Fitting a Minibinder to a Bacteroides Phage Tail Protein

A leucine in a surface loop marks this site on the phage tail component protein of Bacteroides pyogenes, the target of a 79-residue helical minibinder. All structures and binding effects described here are computed predictions, not laboratory measurements.

Target sequence: MEGEWKINGKDMYTEYGMYLTEKNQGDYFNLSELLKPSKMKPYTAVSFREENGEKLPDTLPGPKREPRDFQLYAAIVADTPERFSANFTAVMQLLSSGWLTLETSLTGRTYRVYYQECTAYEPLTGTEDGEVVCRMKLKFREPNPQL

Starting binder: GLEYLIKRLRSNLIEESISEGERFYRAGKVNDLSDEEAERFFDALLFFIKKVKNQRLKHRAIDLGLSLQDFIAERKRRR

Structure prediction before any mutation:
């Protein structure tokens, strides 16, 4: 929980009660999203209508990679509805603030990303009293993936 | 069984109670539960989440609760 992930130097758990959770227990969704290699850009090839297939240079150029999208499941836990509302607002402000440096112990890597959208919002508890828990699926784009 | 698990989750806010819930889920025993029984298991987890003071146990119960919520929703969608 603590130290599990940071965005722009902020420990998401200690600051906002936010931690990475699996989609299903034991399915490794977040790890898979973080480790999935980026797609290579296509090589430049020529295709003639009168010929099968395509033509490429005798020596293929060095690989170039496409930008990569990935999604993470995370939950916000707060002990009161008021704390939940404040933490949720602060998280959304941080995510919407521009470039993000995302660090996670799941991979031991750092990602330079920007936030795109919340693709799922799944409350676990009610919001009337006591503990409030909500899981979110957050989509990020990594323009220059390392892999 | 389920009745024993529900009683533990509501009565004993300790690691063993949540460990039993996790084993019940991982063993696939939730597949044998009626919709009513699955909801009772879920409600017991919510009680545990809201009452347990140990943060590590609370997060384990939250993760299990989220998994069970997904299971219940998926089963309803397939009908």
């Amino acid at each position: 929980m603590e130290g599990e992930w940071k965005i722009n130097g902020k420990d998401m758990y200690t600051e906002y009660g936010m931690y990475l959770t699996e989609k299903n227990q034991g399915d490794y969704f977040n790890l898979s999203e973080l480790l999935k290699p980026s797609k290579m850009k296509p090589y430049t090839a020529v295709s003639f209508r009168e010929e099968n297939g395509e033509k490429l240079p005798d020596t293929l150029p060095g690989p170039k990679r496409e930008p990569r999208d990935f999604q993470l499941y995370a939950a916000i836990v707060a002990d009161t509805p008021e704390r939940f509302s404040a933490n949720f607002t602060a998280v959304m402000q941080l995510l919407s603030s521009g470039w993000l440096t995302l660090e996670t112990s799941l991979t031991g890597r750092t990602y330079r990303v920007y936030y795109q959208e919340c693709t799922a919002y799944e409350p676990l508890t009610g919001t009337e009293d006591g503990e409030v828990v909500c899981r979110m699926k957050l989509k990020f784009r990594e323009p220059n993936p390392q892999l | 069984g389920l009745e024993y698990l529900i009683k533990r989750l509501r009565s004993n806010l300790i690691e063993e109670s949540i460990s039993e819930g996790e084993r019940f889920y991982r063993a696939g025993k939730v597949n044998d539960l009626s919709d009513e029984e699955a909801e009772r298991f879920f409600d017991a987890l919510l009680f545990f989440i809201k009452k347990v003071k140990n943060q590590r146990l609370k997060h384990r119960a939250i993760d299990l609760g989220l998994s069970l919520q997904d299971f219940i929703a998926e089963r309803k969608r397939r009908r």

The binder's Phe42 and Leu46 in helix 3, with Ile62 and Leu66 in helix 4, surround that leucine, target Leu124. Each candidate is built from and compared with the template, the best design so far.

The first candidate changes arginine 26 to glutamate, isoleucine 49 to lysine and leucine 66 to phenylalanine. Put simply, these substitutions are predicted to make the binder stick far more tightly. In helix 2, Glu26 hydrogen bonds to target Gln25, which arginine only grazed. In helix 3, Lys49 lies more fully against target Leu124 and adds a salt bridge to Glu131. Phe66 keeps leucine's contacts with target Leu124 and Arg135, while its broader ring reaches Pro123, Val133 and Cys134. All three may contribute, and this becomes the template.

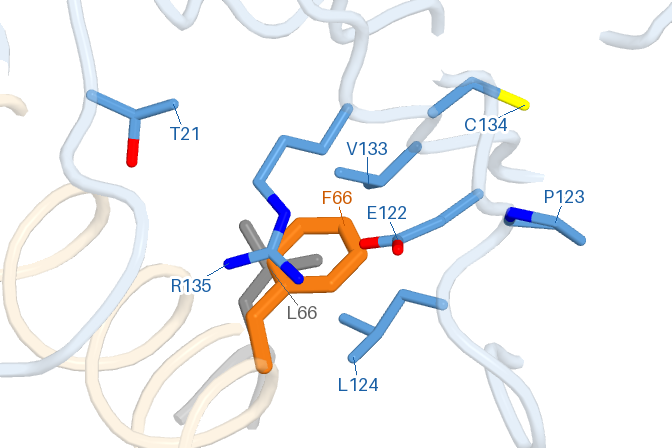
Leucine 66 (gray) to phenylalanine (orange), with target residues including Leu124, Val133 and Arg135 (blue). These views use one predicted model apiece and draw its polar contacts as dashes; the discussion ignores those that don't recur across predictions.

Next come arginine 56 to phenylalanine, aspartate 63 to tyrosine and phenylalanine 66 to leucine. Predicted affinity turns out far lower, with no reliable placement on the target. Leu66 was tolerated at the start, so disturbing Arg56's contact with target Met1, or Asp63's hydrogen bonds to target Tyr19 and Thr21, probably matters too.

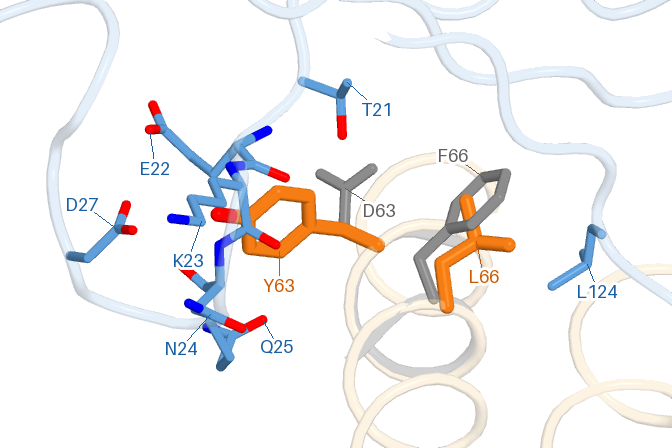
Phenylalanine 66 to leucine and aspartate 63 to tyrosine, overlaid on the template near target Thr21 and Leu124.

In terms of predicted binding, changing leucine 46 to arginine, lysine 49 to glutamate and lysine 50 to methionine is a large step backward. No convincing complex emerges. The lysines paired with target Glu128, Asp129 and Glu131, an acidic stretch likely to repel glutamate.

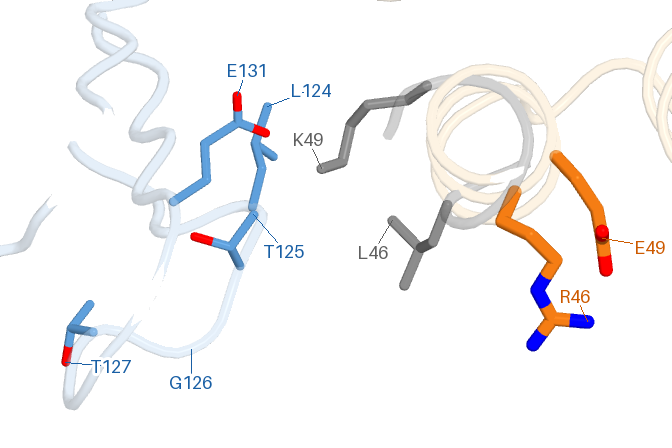
Leucine 46 to arginine and lysine 49 to glutamate, near target Leu124 and Glu131.

Changing phenylalanine 66 to valine and glutamine 69 to leucine is expected to make the binder stick far less tightly. Its position becomes uncertain, but valine lacks the ring's reach, and leucine cannot reproduce glutamine's hydrogen bonds to target Pro123 and Thr125.

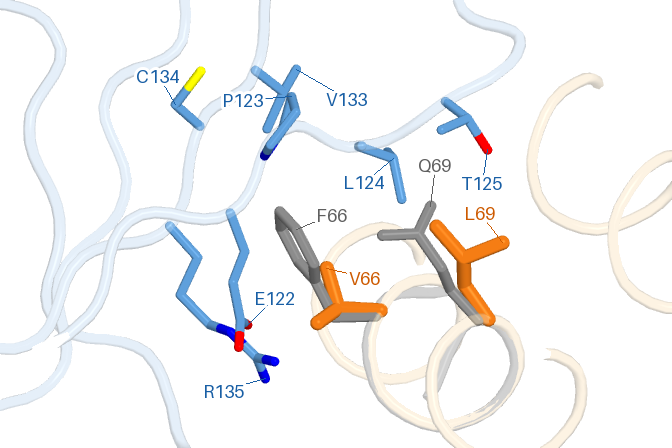
Phenylalanine 66 to valine and glutamine 69 to leucine, overlaid near target Pro123 and Thr125.

After changing glutamate 22 to isoleucine, aspartate 63 to asparagine and arginine 79 to glutamine, computed affinity turns out higher. Ile22 still meets target Gln25, Asn63 keeps the hydrogen bond to target Tyr19 but not Thr21, and the binder's terminal residue remains free. The binder's Tyr25 and Ser67 gain hydrogen bonds to target Asn24, suggesting an indirect benefit. All three substitutions enter the template.

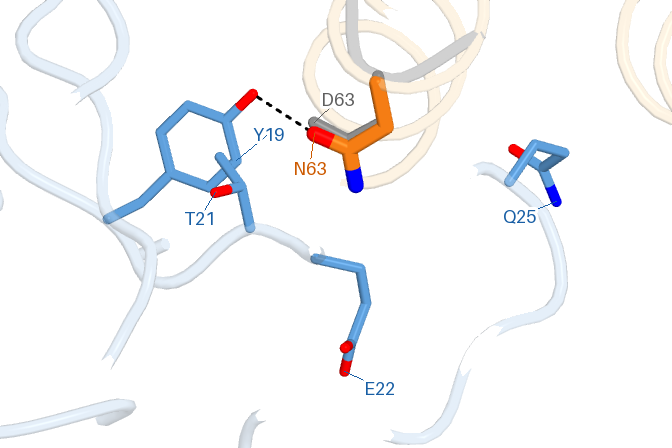
Aspartate 63 to asparagine, near target Tyr19 and Thr21.

For modelled binding, changing tyrosine 25 to arginine and arginine 60 to phenylalanine is a major setback, leaving no dependable arrangement. Arg60 had no steady partner, so losing the tyrosine's contacts with target Asn24 and Gln25 is the more evident possible cause.

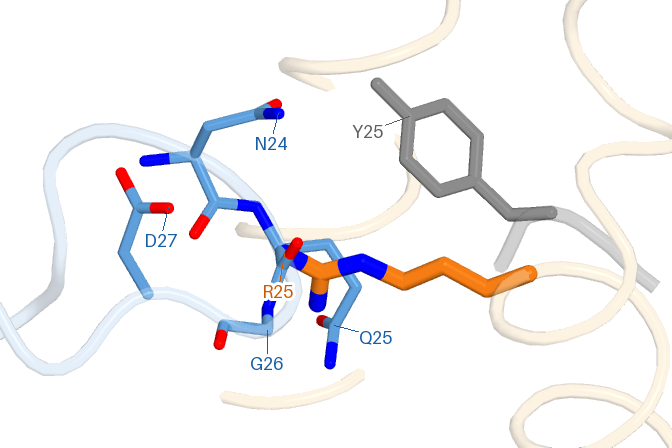
Tyrosine 25 to arginine, overlaid near target Asn24 and Gln25.

Changing arginine 60 to aspartate and phenylalanine 66 to tyrosine makes the predicted hold much looser and the docking unclear. Phe66 nestles among target Leu124, Val133 and Arg135, where an added hydroxyl may lack room or a partner.

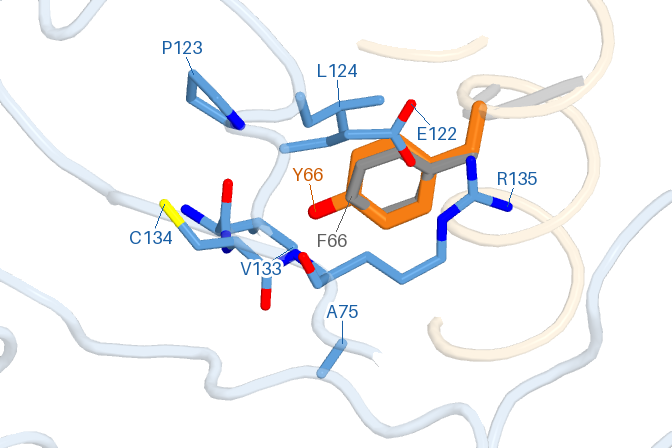
Phenylalanine 66 to tyrosine, overlaid near target Leu124, Val133 and Arg135.

Following phenylalanine 42 to lysine, leucine 46 to isoleucine and serine 67 to alanine, predicted affinity is about unchanged. Lys42 trades packing against target Leu124 and Thr125 for a hydrogen bond to Thr125, Ile46 shifts from target Leu124 to Gly126, and Ala67 gives up hydrogen bonds to target Asn24 and Gln25. The contacts do not explain why this costs so little. The template stays.

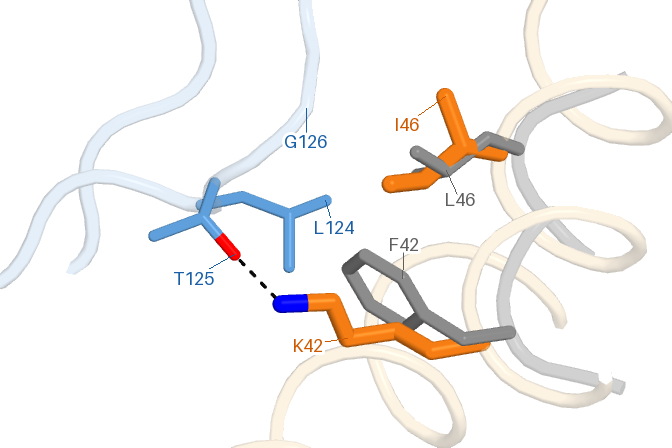
Leucine 46 to isoleucine and phenylalanine 42 to lysine, near target Leu124 and Thr125.

In computed binding, changing isoleucine 22 to histidine, phenylalanine 66 to tryptophan and aspartate 70 to leucine falls far behind the template, with no settled fit. Tryptophan may be too bulky, and Leu70 cannot keep aspartate's salt bridge to target Arg135.

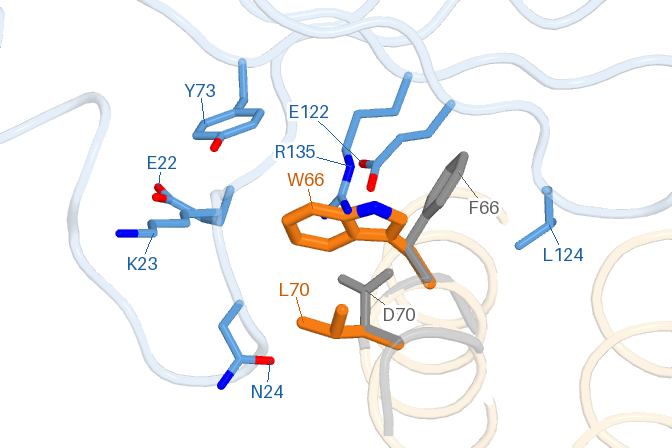
Phenylalanine 66 to tryptophan and aspartate 70 to leucine, overlaid near target Glu122 and Arg135.

Changing leucine 46 to arginine and glutamine 55 to isoleucine is predicted to make the binder stick far less tightly. The geometry is unresolved, but arginine would bring charge beside the target's nonpolar Leu124, and isoleucine forfeits a hydrogen bond to target Tyr13.

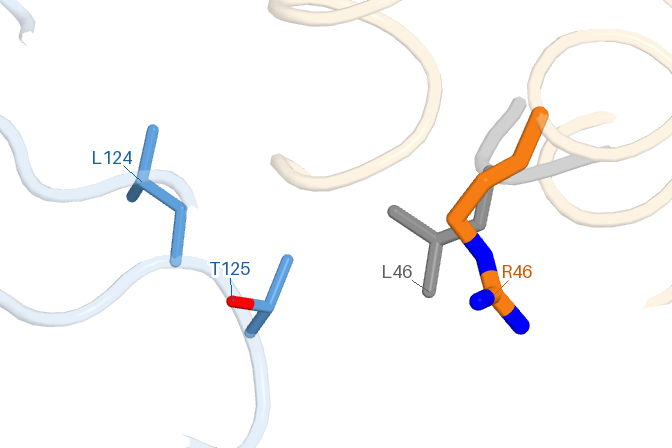
Leucine 46 to arginine, near target Leu124 and Thr125.

After tyrosine 25 to phenylalanine, leucine 46 to isoleucine and phenylalanine 66 to leucine, modelled affinity turns out lower. Ile46 still meets target Leu124, but Phe25, lacking the hydroxyl, lets go of target Asn24 and Gln25, and Leu66 reaches only target Leu124 and Arg135. Either loss could contribute.

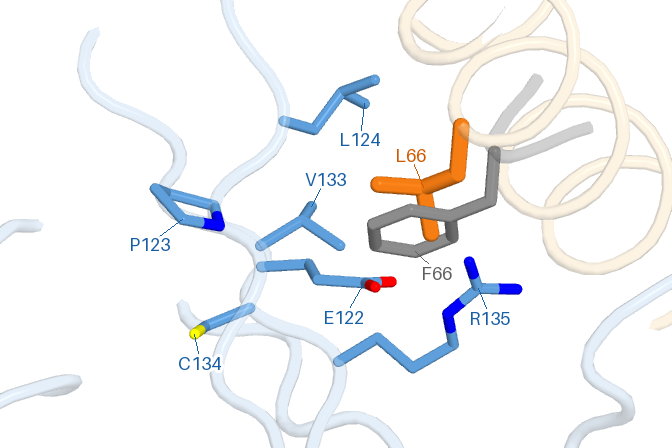
Phenylalanine 66 to leucine, near target Leu124, Val133 and Arg135.

In terms of predicted binding, changing glutamate 26 to arginine and lysine 58 to arginine is a step backward. Arg58 preserves the salt bridge to target Glu131, whereas Arg26 loses the hydrogen bond to target Gln25. Bonds to target Asn24 also disappear, suggesting a looser hold on that loop.

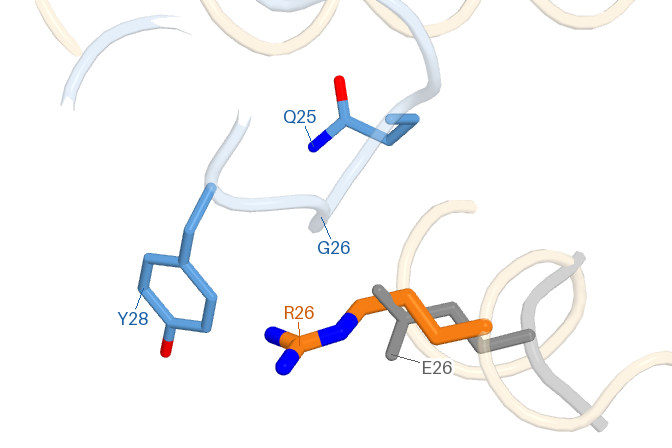
Glutamate 26 to arginine, near target Gln25 and Gly26.

Changing histidine 59 to leucine and phenylalanine 66 to tyrosine greatly weakens the expected grip, and no trustworthy complex forms. Besides adding the hydroxyl again, this candidate removes a ring that rested against target Met1, Tyr13 and Tyr19.

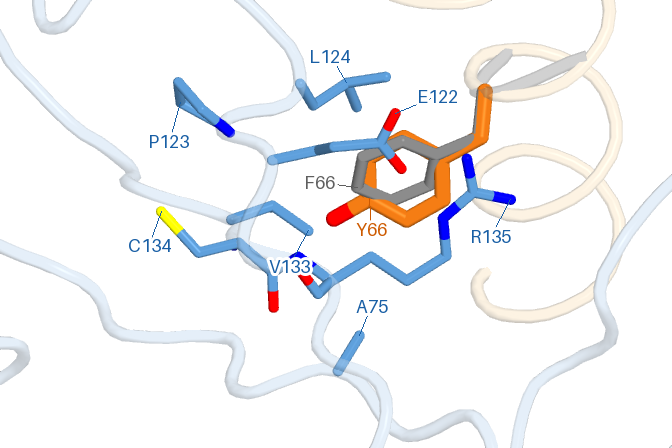
Phenylalanine 66 to tyrosine, overlaid near target Ala75, Leu124 and Val133.

Following phenylalanine 66 to glutamine and serine 67 to leucine, computed affinity is far lower and the placement doubtful. Polar glutamine probably suits target Leu124 and Val133 poorly, while leucine lacks serine's hydroxyl for bonding to target Asn24 and Gln25.

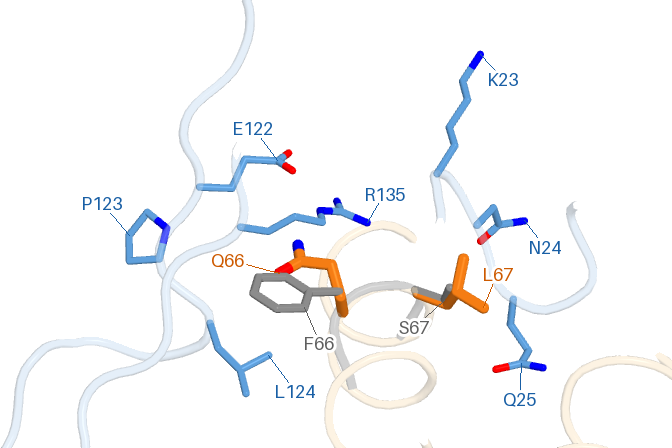
Phenylalanine 66 to glutamine and serine 67 to leucine, overlaid near target Asn24 and Leu124.

For predicted binding, changing phenylalanine 42 to tyrosine, arginine 60 to lysine and phenylalanine 66 to glycine is a large loss, with no clear docking. The first two are conservative, but glycine removes an entire side chain beside target Leu124 and may destabilize helix 4.

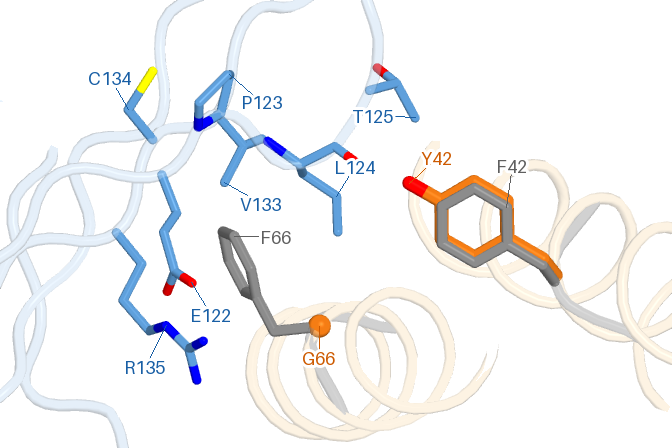
Phenylalanine 66 to glycine and phenylalanine 42 to tyrosine, overlaid near target Leu124 and Thr125.

Changing glutamate 26 to lysine, arginine 56 to lysine and phenylalanine 66 to tyrosine makes the modelled binder stick far less tightly, in no definite orientation. Contacts with target Gln25 and Met1 may suffer. Tyr66 again accompanies a steep decline, though it is never tested alone.

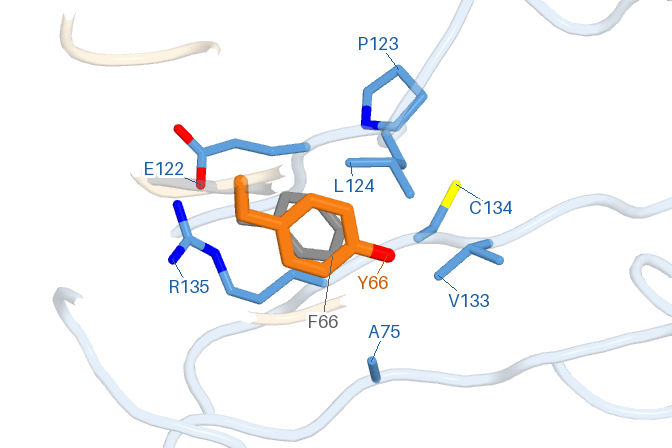
Phenylalanine 66 to tyrosine, overlaid near target Glu122, Cys134 and Arg135.

After lysine 49 to arginine and glutamine 55 to serine, predicted affinity turns out far lower. Arg49 bridges to target Asp129 as well as Glu131 but leaves Leu124, and the shorter Ser55 loses the hydrogen bond to target Tyr13. Contacts with target Asn24, Gln25 and Thr125 also thin, apparently outweighing the extra salt bridge and a new bond from His59 to target Tyr13.

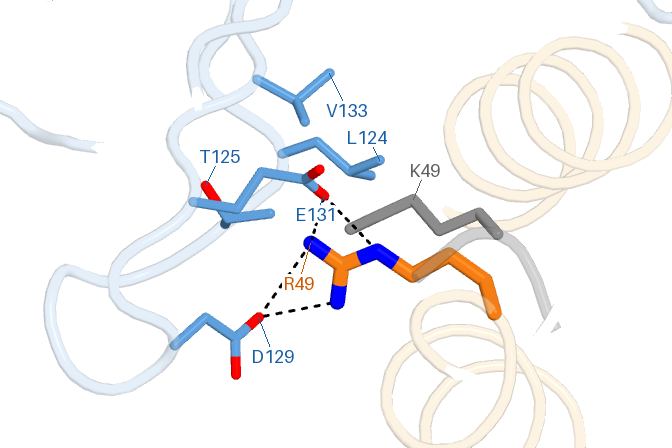
Lysine 49 to arginine, near target Leu124, Asp129 and Glu131.

In terms of computed binding, changing valine 30 to alanine and glycine 65 to alanine is an improvement. Loop position 30 has no lasting target contact either way. Ala65 sets a methyl group against target Leu124, which glycine only brushed, and may also steady helix 4. It is the likelier contributor, but both enter the template together.

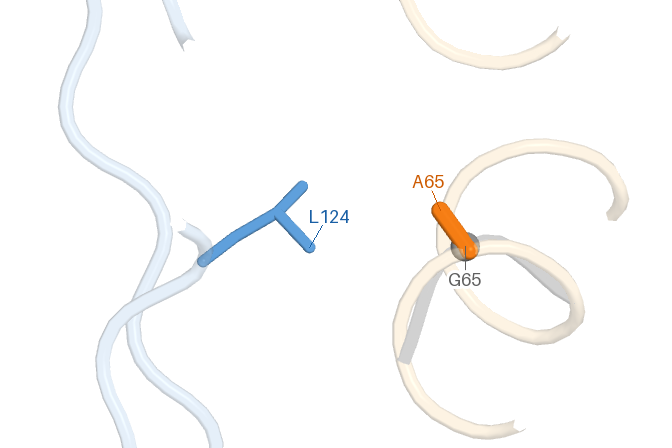
Glycine 65 to alanine, beside target Leu124.

Changing glutamate 26 to arginine, glutamine 55 to lysine and phenylalanine 66 to leucine is predicted to make the binder stick less tightly. The replaced side chains' hydrogen bonds to target Gln25 and Tyr13 vanish, as does position 66's packing against target Glu122, Val133 and Cys134. New contacts elsewhere with target Val77 and Gln25 seem not to compensate.

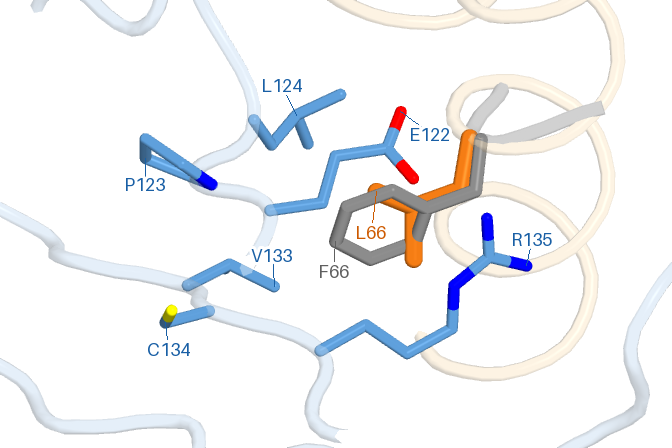
Phenylalanine 66 to leucine, near target Glu122, Val133 and Cys134.

The best design therefore carries Ile22, Glu26, Ala30, Lys49, Asn63, Ala65, Phe66 and Gln79. Its interface is confidently modelled, and its predicted binding is far better than the starting binder's.

Final binder: GLEYLIKRLRSNLIEESISEGIRFYEAGKANDLSDEEAERFFDALLFFKKKVKNQRLKHRAINLAFSLQDFIAERKRRQ

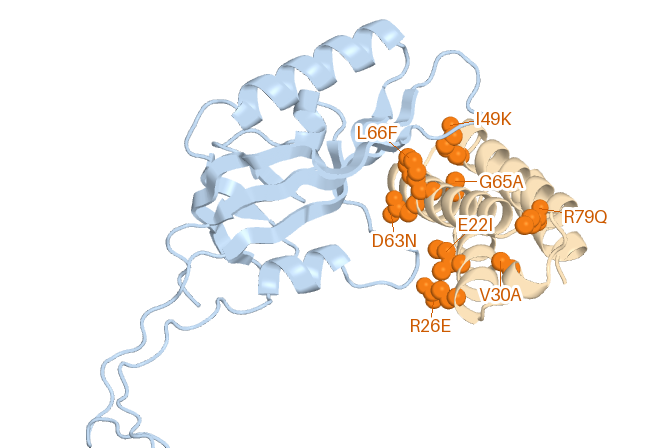
The final complex, with the target pale blue, the binder pale orange and substituted side chains as orange spheres.

The predictions favor a close nonpolar fit around target Leu124, supplied by the binder's Phe42, Leu46, Ala65 and Phe66, with some latitude at 42 and 46. At 66 they favor phenylalanine, whose ring also covers the target strand from Val133 to Arg135. Every candidate replacing it fares worse, although always alongside other substitutions.

Around this core, they favor binder lysines at 49, 50 and 58 facing the acidic loop, Gln69 bonding to the target backbone and Asp70 pairing with target Arg135. The binder's Tyr25 and Glu26 hold target Asn24 and Gln25, while its Gln55, His59 and Asn63 engage target Tyr13 and Tyr19. Judging from these combined substitutions, the changes to avoid are arginine at 46, glutamate or arginine at 49, positive charge at 26, and anything smaller, bulkier or more polar than phenylalanine at 66.